Side-chain changes in an antibody Fv against a DUF910 family protein

The target is a DUF910 family protein from Bacillota.

Target sequence: MTYFELQQLLKQYHTFIYTGDKCGDLDLIQTEIKELYQLGLIDEKIYRDANITIMQERRIEKLKRTQ

Starting Fv, with each chain numbered sequentially: VH: QVQLVQSGAEVKKPGASVKVSCKASGYTFTGYLIHWVRQAPGQGLEWMGYINSLVGQTSYHQNFKDRVTMTRDTSISTAYMELSRLRSDDTAVYYCARESMEFESDLSLDIWGQGTTVTVSS VL: DIVMSQSPSSLSASVGDRVTITCKSSQSLGGEGPLYYPLAWYQQKPGKSPKLLIYWADSLESGVPDRFSGSGSGTDFTLTISSLQPEDFATYYCQQHYDGRTFGQGTKLEIK

Modelled complex:
């Protein structure tokens, strides 16, 4: 799942997250994805793929900040 | 403090059913999925399925889907696994395990019950 | 099911040794270039329930000693114990959660 596809998934549930802070956005996105999974609205496969995307984007952002 | 406590050992005859309980404490039960994993004597671990504690949705491994039923009672923070039409190769230790919802360890099984020994003998 | 094959099936080692256990999946656990693989390592001592050691192939669970490390990608994964301690004698299992959940057959680590 790409980051764009993750954003489209959240838009399907009437959620749009853009605060200007990438790490803050990823925290909010993770909270929303976790809630959808806990409510049974997305399955384990979608939840896993979303989490992988969030973690990869966060690791990329952390690497940028150490440069 | 976070723990899963399972019901005691069971001895069953072939063709019977067994229902194992798994009581959660120290965390919000409905916030986490509960998985069931079994281990035959001297063998490895076998994933059986999970239950969503909040909504009761289940997913079963193909090998068990015709014989297993997973339920929960949110009022007492307890998950259940029932296996029917028991046969001797169902003799195993049955574990419940919590799926982590902590950001970095998500989808891993972070808390395990102590196990319940089920013996199926004629 | 994705089959997880562990190697070796059993291993005898001395305190202080460096130990490596491998786990191979029957198919890739991710696409080209992912930073995270849905693979976990569990430790199980005789008569005890499994304990999570490593998640996402290389991330150390809280409270697990840093002599444990995980690595790998695609189909090939390893668990390493850099300096074996007496409490590390156990059976080790890998588990994939890319499609369903399957465990490796286990690697029994014994004291020499």
């Amino acid at each position: 799942m790409t980051y764009f596809e993750l954003q489209q998934l959240l838009k399907q549930y009437h959620t749009f997250i853009y605060t200007g802070d990438k790490c803050g956005d990823l925290d909010l996105i993770q909270t929303e994805i976790k809630e959808l999974y806990q409510l049974g609205l997305i399955d384990e496969k979608i939840y896993r793929d979303a989490n992988i995307t969030i973690m990869q984007e966060r690791r990329i952002e952390k690497l940028k900040r150490t440069q | 403090q976070v723990q899963l406590v399972q019901s005691g050992a069971e001895v069953k005859k072939p063709g019977a059913s067994v229902k194992v309980s798994c009581k959660a404490s120290g965390y919000t039960f409905t916030g986490y999925l509960i998985h069931w994993v079994r281990q035959a004597p001297g063998q490895g671990l076998e994933w059986m399925g999970y239950i969503n504690s909040l909504v009761g949705q289940t997913s079963y491994h193909q090998n068990f889907k015709d014989r297993v039923t997973m339920t929960r009672d949110t009022s007492i923070s307890t998950a259940y696994m029932e296996l029917s039409r028991l046969r001797s190769d169902d003799t195993a230790v049955y574990y419940c395990a919590r799926e982590s919802m902590e950001f970095e360890s998500d989808l891993s099984l972070d808390i395990w019950g102590q196990g319940t020994t089920v013996t199926v003998s004629s | 099911d994705i089959v997880m094959s562990q190697s070796p099936s059993s291993l005898s080692a001395s305190v202080g040794d460096r130990v490596t256990i491998t786990c191979k999946s029957s198919q890739s656990l991710g696409g080209e270039g992912p930073l995270y693989y849905p693979l976990a390592w569990y430790q199980q001592k005789p008569g005890k329930s499994p304990k999570l050691l490593i998640y996402w192939a290389d991330s150390l669970e809280s409270g697990v000693p840093d002599r444990f490390s995980g690595s790998g990608s695609g189909t090939d994964f390893t668990l390493t114990i850099s300096s074996l301690q007496p409490e590390d004698f156990a059976t080790y299992y890998c588990q994939q959660h890319y499609d369903g959940r399957t465990f490796g057959q286990g690697t029994k680590l014994e004291i020499k």

All structures and outcomes here come from computation, so each verdict reflects a predicted interface and no measured affinity.

1. Problem: Heavy Gly31, in CDR-H1, makes a backbone hydrogen bond to target Gln38. What does adding an acidic side chain with Gly31→Asp do? Solution: The change is predicted to be neutral, and the starting design remains the baseline. Aspartate keeps the same bond, while light Leu35 loses its packing against target Gln56. A contact made through the main chain probably depends little on the side chain.

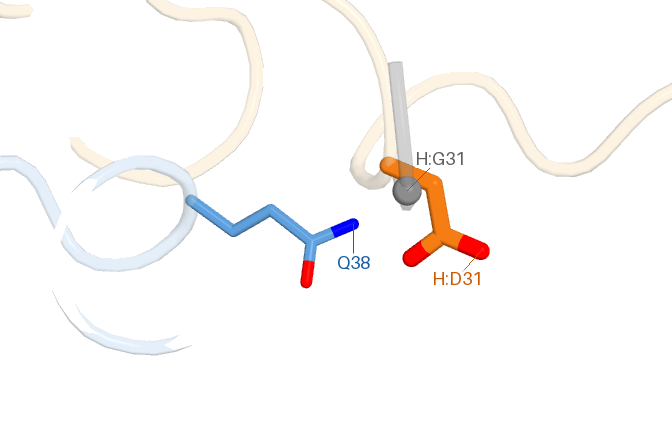
Heavy Gly31→Asp beside target Gln38, with the old side chain in gray, the new one in orange and the target residue in blue. In every panel, a dashed line is a polar contact in that particular model; the text goes by what most predictions agree on, which may be fewer bonds.

2. Problem: The backbone of light Tyr98, in CDR-L3, hydrogen-bonds to target Arg48. Does removing the ring hydroxyl with Tyr98→Phe matter? Solution: The variant comes out about level in the prediction, so tyrosine stays. Phenylalanine makes the same backbone bond, which suggests that the hydroxyl adds little at this interface.

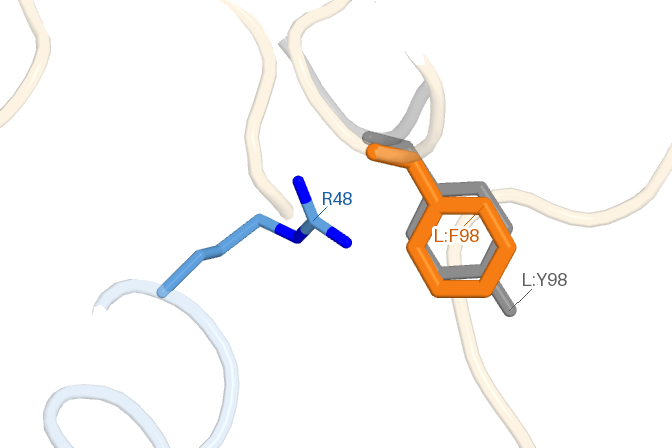
Light Tyr98→Phe beside target Arg48.

3. Problem: Heavy Leu107, in CDR-H3, rests against target Tyr47 and Arg48. How does Leu107→Val, smaller but still hydrophobic, fare? Solution: It is disfavored by the calculation, and leucine is retained. The variant cannot be placed reliably on the target, so its contacts are unknown. Valine may be too short to reach the surface that leucine covers, or its branching next to the backbone may suit the loop poorly.

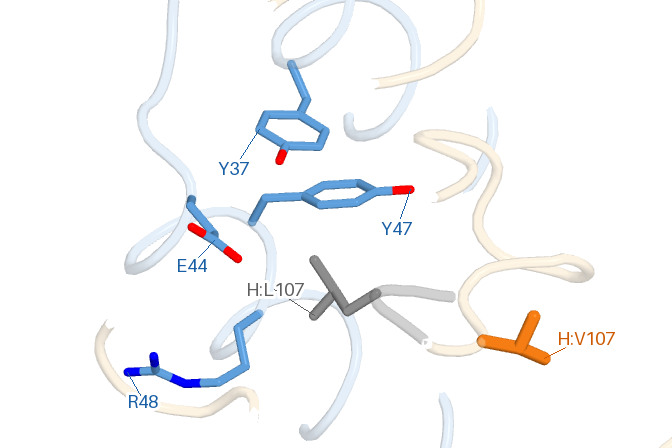
Heavy Leu107→Val laid onto the baseline pose, with target Tyr37, Glu44, Tyr47 and Arg48.

4. Problem: Heavy Leu107→Ile keeps the volume of the leucine lying against target Tyr47 and Arg48 but moves its branch point. What follows? Solution: This change is expected to reduce affinity and is set aside. Again there is no dependable model of the complex. Since isoleucine matches leucine in size and shares valine's branching at the beta carbon, shape is a likelier explanation for both results than size alone.

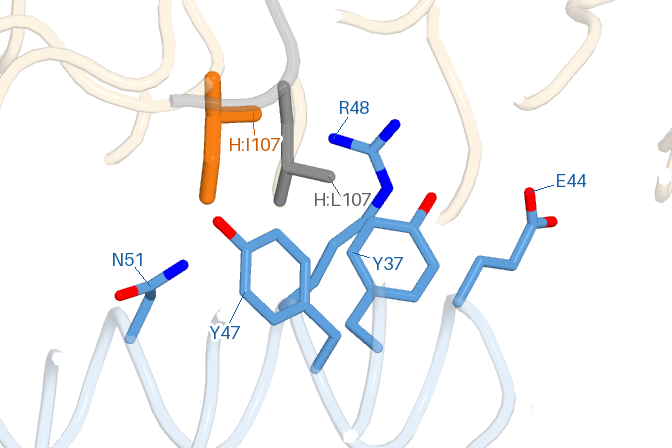
Heavy Leu107→Ile among target Tyr37, Glu44, Tyr47, Arg48 and Asn51.

5. Problem: Light Pro34, in CDR-L1, only grazes target Gln56. What is the effect of Pro34→Thr? Solution: It is computed to be favorable and enters the baseline. Threonine itself makes just as little contact, but its neighbor, light Leu35, gains a backbone hydrogen bond to target Gln56. Proline restricts the main chain, so replacing it plausibly lets the loop settle where that bond can form.

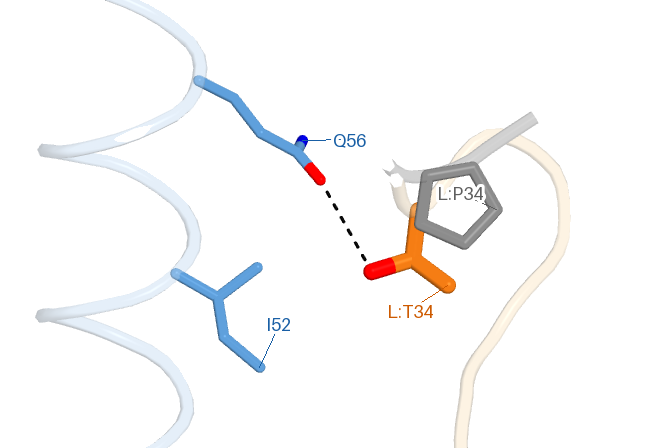
Light Pro34→Thr near target Ile52 and Gln56.

6. Problem: In the baseline, the ring of heavy Phe103 in CDR-H3 lies against target Gln30, Met55 and Arg58. What happens when Phe103→Ser puts a small polar group there? Solution: The calculation favors neither version, and phenylalanine is kept. Serine has no consistent contact with the target, while heavy Gln57 now packs against target Gly40. That gain may offset the loss, but the contacts do not clearly explain why removing the ring costs so little.

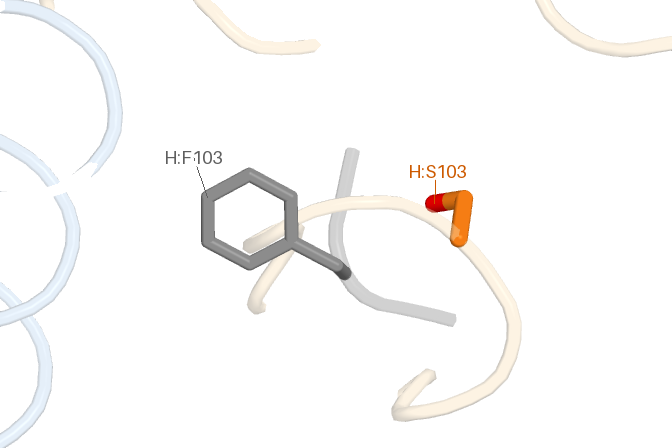
Heavy Phe103→Ser, with the old binder laid onto the new pose and no target residue close enough to draw.

7. Problem: Light Tyr36, in CDR-L1, sits against target Met55 and Gln56. How does the design respond to Tyr36→Asp? Solution: It comes out far behind in the prediction, leaving the baseline unchanged. The variant's position on the target is too uncertain to assign contacts. A short, charged side chain is probably a poor substitute for a broad ring beside the nonpolar methionine.

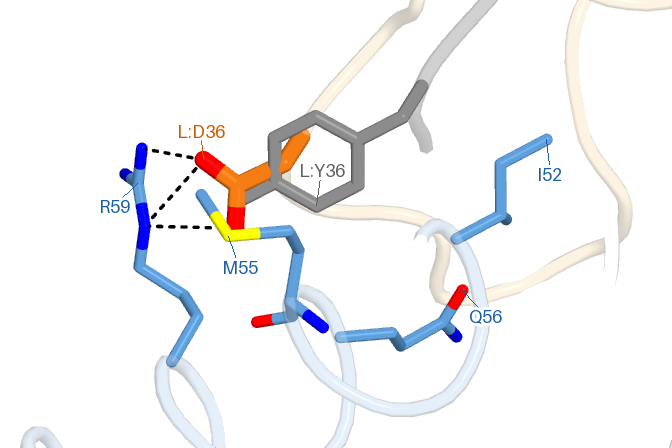
Light Tyr36→Asp with target Ile52, Met55, Gln56 and Arg59.

8. Problem: Heavy Leu33, in CDR-H1, contacts target Tyr37. What does a larger, aromatic side chain do in Leu33→Phe? Solution: The change is expected to enhance affinity and is carried forward alongside light Thr34. Phenylalanine keeps the contact with target Tyr37 and extends to Gln38. Its flat ring likely covers more of this stretch of helix than leucine can.

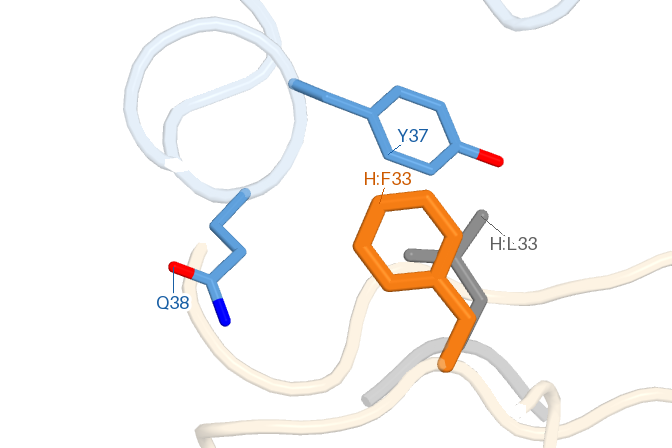
Heavy Leu33→Phe beside target Tyr37 and Gln38.

9. Problem: Heavy Asp106, in CDR-H3, hydrogen-bonds to target Tyr47 and Asn51 and also packs against that tyrosine. How does the smaller, uncharged side chain of Asp106→Ser compare? Solution: Serine is favored by the calculation and joins the baseline. It keeps the packing and the bond to target Asn51, though not the bond to Tyr47. Nearby, heavy Phe103 gains contact with target Asn51, Ile54 and Met55 while leaving Arg58. Heavy Met101 loses its contact with target Gln38, as does heavy Leu107 with target Tyr37. The benefit may come from this resettling of the loop, or from no longer having to strip water from a carboxylate.

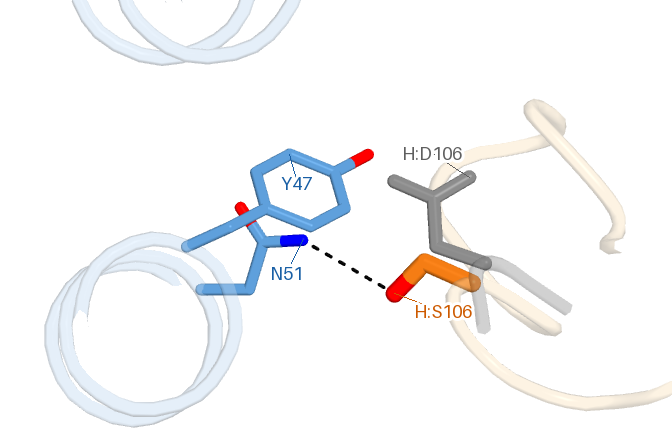
Heavy Asp106→Ser beside target Tyr47 and Asn51.

10. Problem: The side chain of heavy Asn52, in CDR-H2, hydrogen-bonds to the backbone of target Gln38. What results from Asn52→Tyr? Solution: The change is predicted to be strongly deleterious, and asparagine stays. Tyrosine leans against target Gln38 without making the bond. Heavy Val55 also loses its packing with target Leu39, and heavy Gln57 its bond to the backbone of target Gly40. In CDR-H3, heavy Met101 trades target Tyr37 for Lys34 and Gln38, while heavy Leu107 picks up that tyrosine. The bulky ring probably pushes CDR-H2 off the end of the target helix, a loss the new packing does not repay.

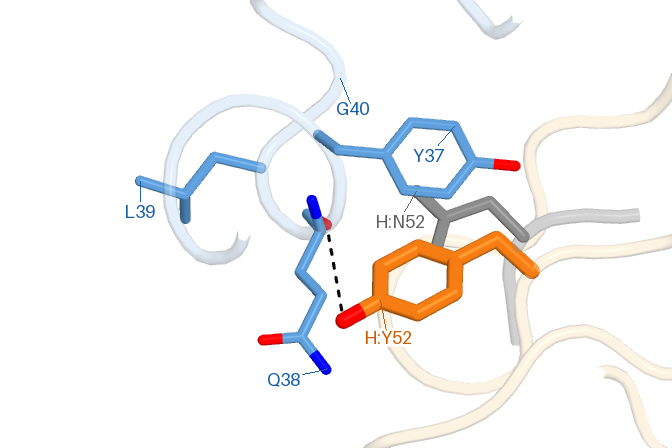
Heavy Asn52→Tyr with target Tyr37, Gln38, Leu39 and Gly40.

11. Problem: Light Tyr98 still bonds to target Arg48 through its backbone. How does Tyr98→Phe fare now that the baseline carries light Thr34, heavy Phe33 and heavy Ser106? Solution: Once more it is predicted to be neutral and is not adopted. The backbone bond persists, although heavy Phe33 loses contact with target Gln38. The hydroxyl appears dispensable in both backgrounds.

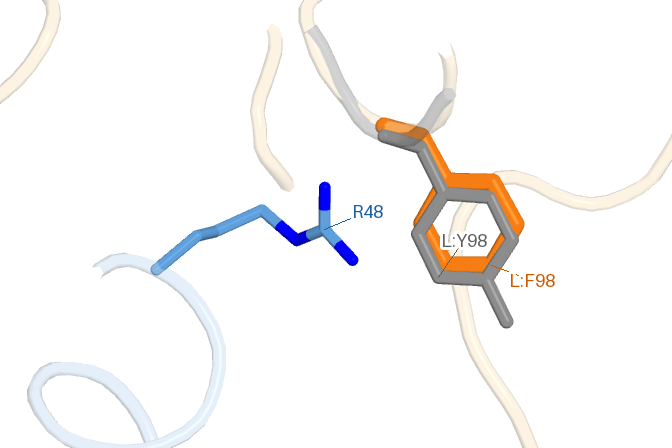
Light Tyr98→Phe next to target Arg48.

12. Problem: Light Tyr98→Met puts a flexible, nonaromatic side chain on the residue whose backbone meets target Arg48. Does the prediction move? Solution: Affinity is expected to stay about the same, and the baseline keeps tyrosine. Methionine preserves the hydrogen bond. Together with the phenylalanine results, this suggests that the position contributes mainly through its main chain.

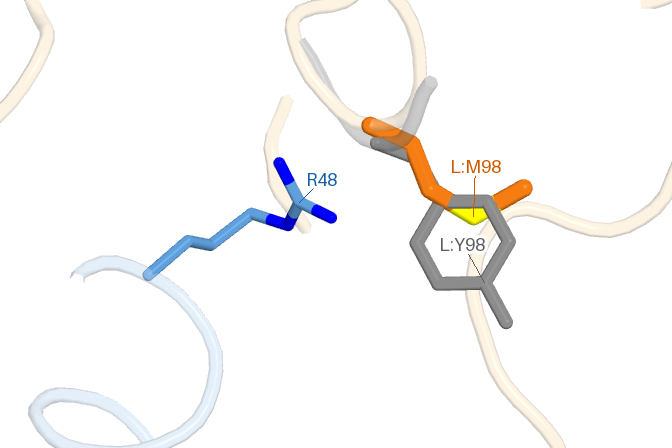
Light Tyr98→Met next to target Arg48.

13. Problem: Heavy Gly31 has no side chain and reaches target Gln38 through a backbone hydrogen bond. What does a large ring do in Gly31→Tyr? Solution: The two designs come out roughly even in the prediction, so glycine remains. Tyrosine retains the backbone bond, as aspartate does. Side chains here seem to have room but little to engage on the target.

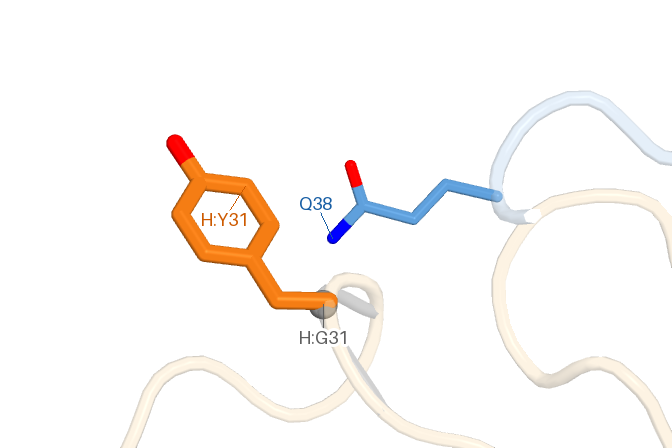
Heavy Gly31→Tyr beside target Gln38.

14. Problem: Light Tyr36 now lies across target Ile52, Met55 and Gln56. What is the outcome of Tyr36→Ser, which keeps a hydroxyl and removes the ring? Solution: It is computed to be highly unfavorable, and tyrosine is retained. Serine touches target Met55 and hydrogen-bonds to its backbone and to target Arg59. Elsewhere, packing is lost between heavy Ser106 and target Tyr47, and between light Trp56 and target Arg48. With aspartate and serine both far behind, the missing ring is a likelier common cause than charge, and the new hydrogen bonds apparently cannot replace it.

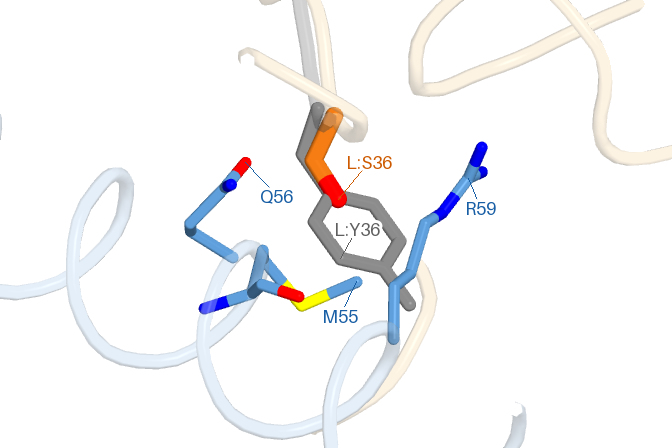
Light Tyr36→Ser with target Met55, Gln56 and Arg59, the old binder laid onto the new pose.

15. Problem: Heavy Leu54, in CDR-H2, makes only glancing contact with target Gln38 and Leu39. What comes of enlarging it with Leu54→Trp? Solution: The calculation shows no clear preference, and leucine stays. Tryptophan brushes the same residues just as lightly, while heavy Val55 loses its packing with target Leu39. The position probably lies at the rim, where extra bulk finds little to cover.

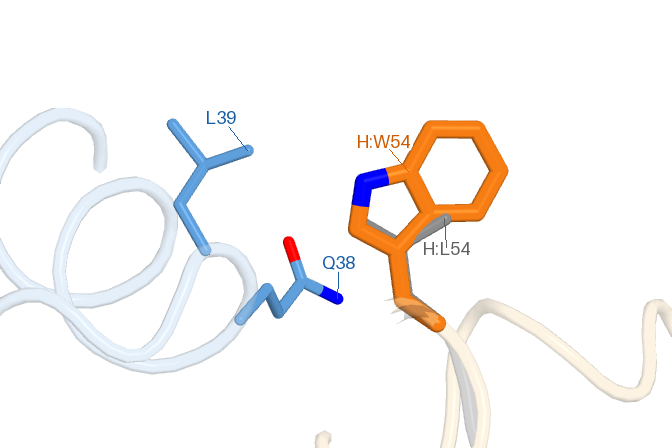
Heavy Leu54→Trp near target Gln38 and Leu39.

16. Problem: Light Gly33, in CDR-L1, is in marginal contact with target Gln56. What does adding a small polar side chain with Gly33→Ser do? Solution: The change is computed to be neutral and is not kept. Serine remains at the fringe of target Gln56, and heavy Phe33 loses its contact with target Gln38. The hydroxyl presumably finds no useful partner.

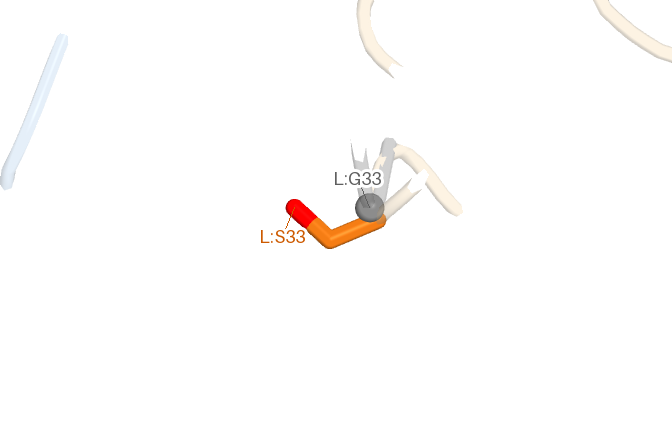
Light Gly33→Ser, with no target residue close enough to draw.

The best design overall carries light Pro34→Thr / heavy Leu33→Phe / heavy Asp106→Ser. It comes out far ahead of the start in the prediction, and its interface is modelled with confidence.

Final Fv: VH: QVQLVQSGAEVKKPGASVKVSCKASGYTFTGYFIHWVRQAPGQGLEWMGYINSLVGQTSYHQNFKDRVTMTRDTSISTAYMELSRLRSDDTAVYYCARESMEFESSLSLDIWGQGTTVTVSS VL: DIVMSQSPSSLSASVGDRVTITCKSSQSLGGEGTLYYPLAWYQQKPGKSPKLLIYWADSLESGVPDRFSGSGSGTDFTLTISSLQPEDFATYYCQQHYDGRTFGQGTKLEIK

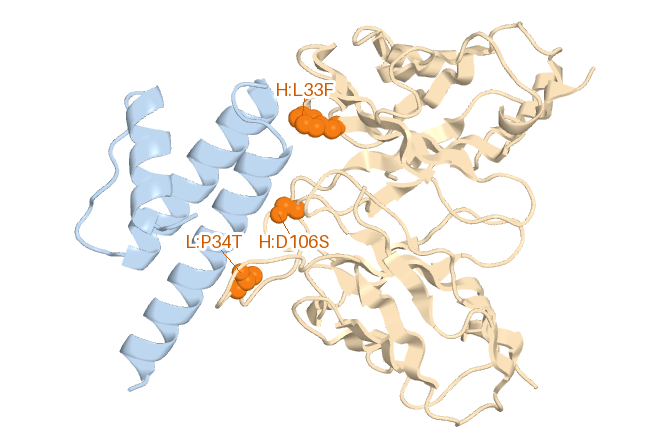
The whole final complex, with the target in pale blue, the binder in pale orange and the side chains that differ from the start as orange spheres.

On this largely helical site, the predictions favor side chains that match the shape of the surface. The clearest preferences are for the tyrosine ring at light 36, over target Ile52, Met55 and Gln56, and for a compact hydrogen-bonding asparagine at heavy 52, against the backbone of target Gln38. They also favor leucine at heavy 107 beside target Tyr47 and Arg48, phenylalanine at heavy 33 over target Tyr37 and Gln38, and uncharged serine at heavy 106 beside target Asn51. Threonine is preferred to proline at light 34, probably for its effect on the loop.

The final model also has a salt bridge from light Arg101 to target Glu44, a hydrogen bond from heavy Glu99 to target Tyr37, and light Trp56 against target Arg48, Ile52 and Met55, though no step tests these residues. The calculation is indifferent to the changes tried at the backbone contacts, heavy 31 and light 98, and at the peripheral heavy 54 and light 33. It also tolerates serine at heavy 103, despite the packing that phenylalanine makes there.

What the predictions advise against is a small polar or acidic residue at light 36, a bulky ring at heavy 52, and a beta-branched side chain at heavy 107.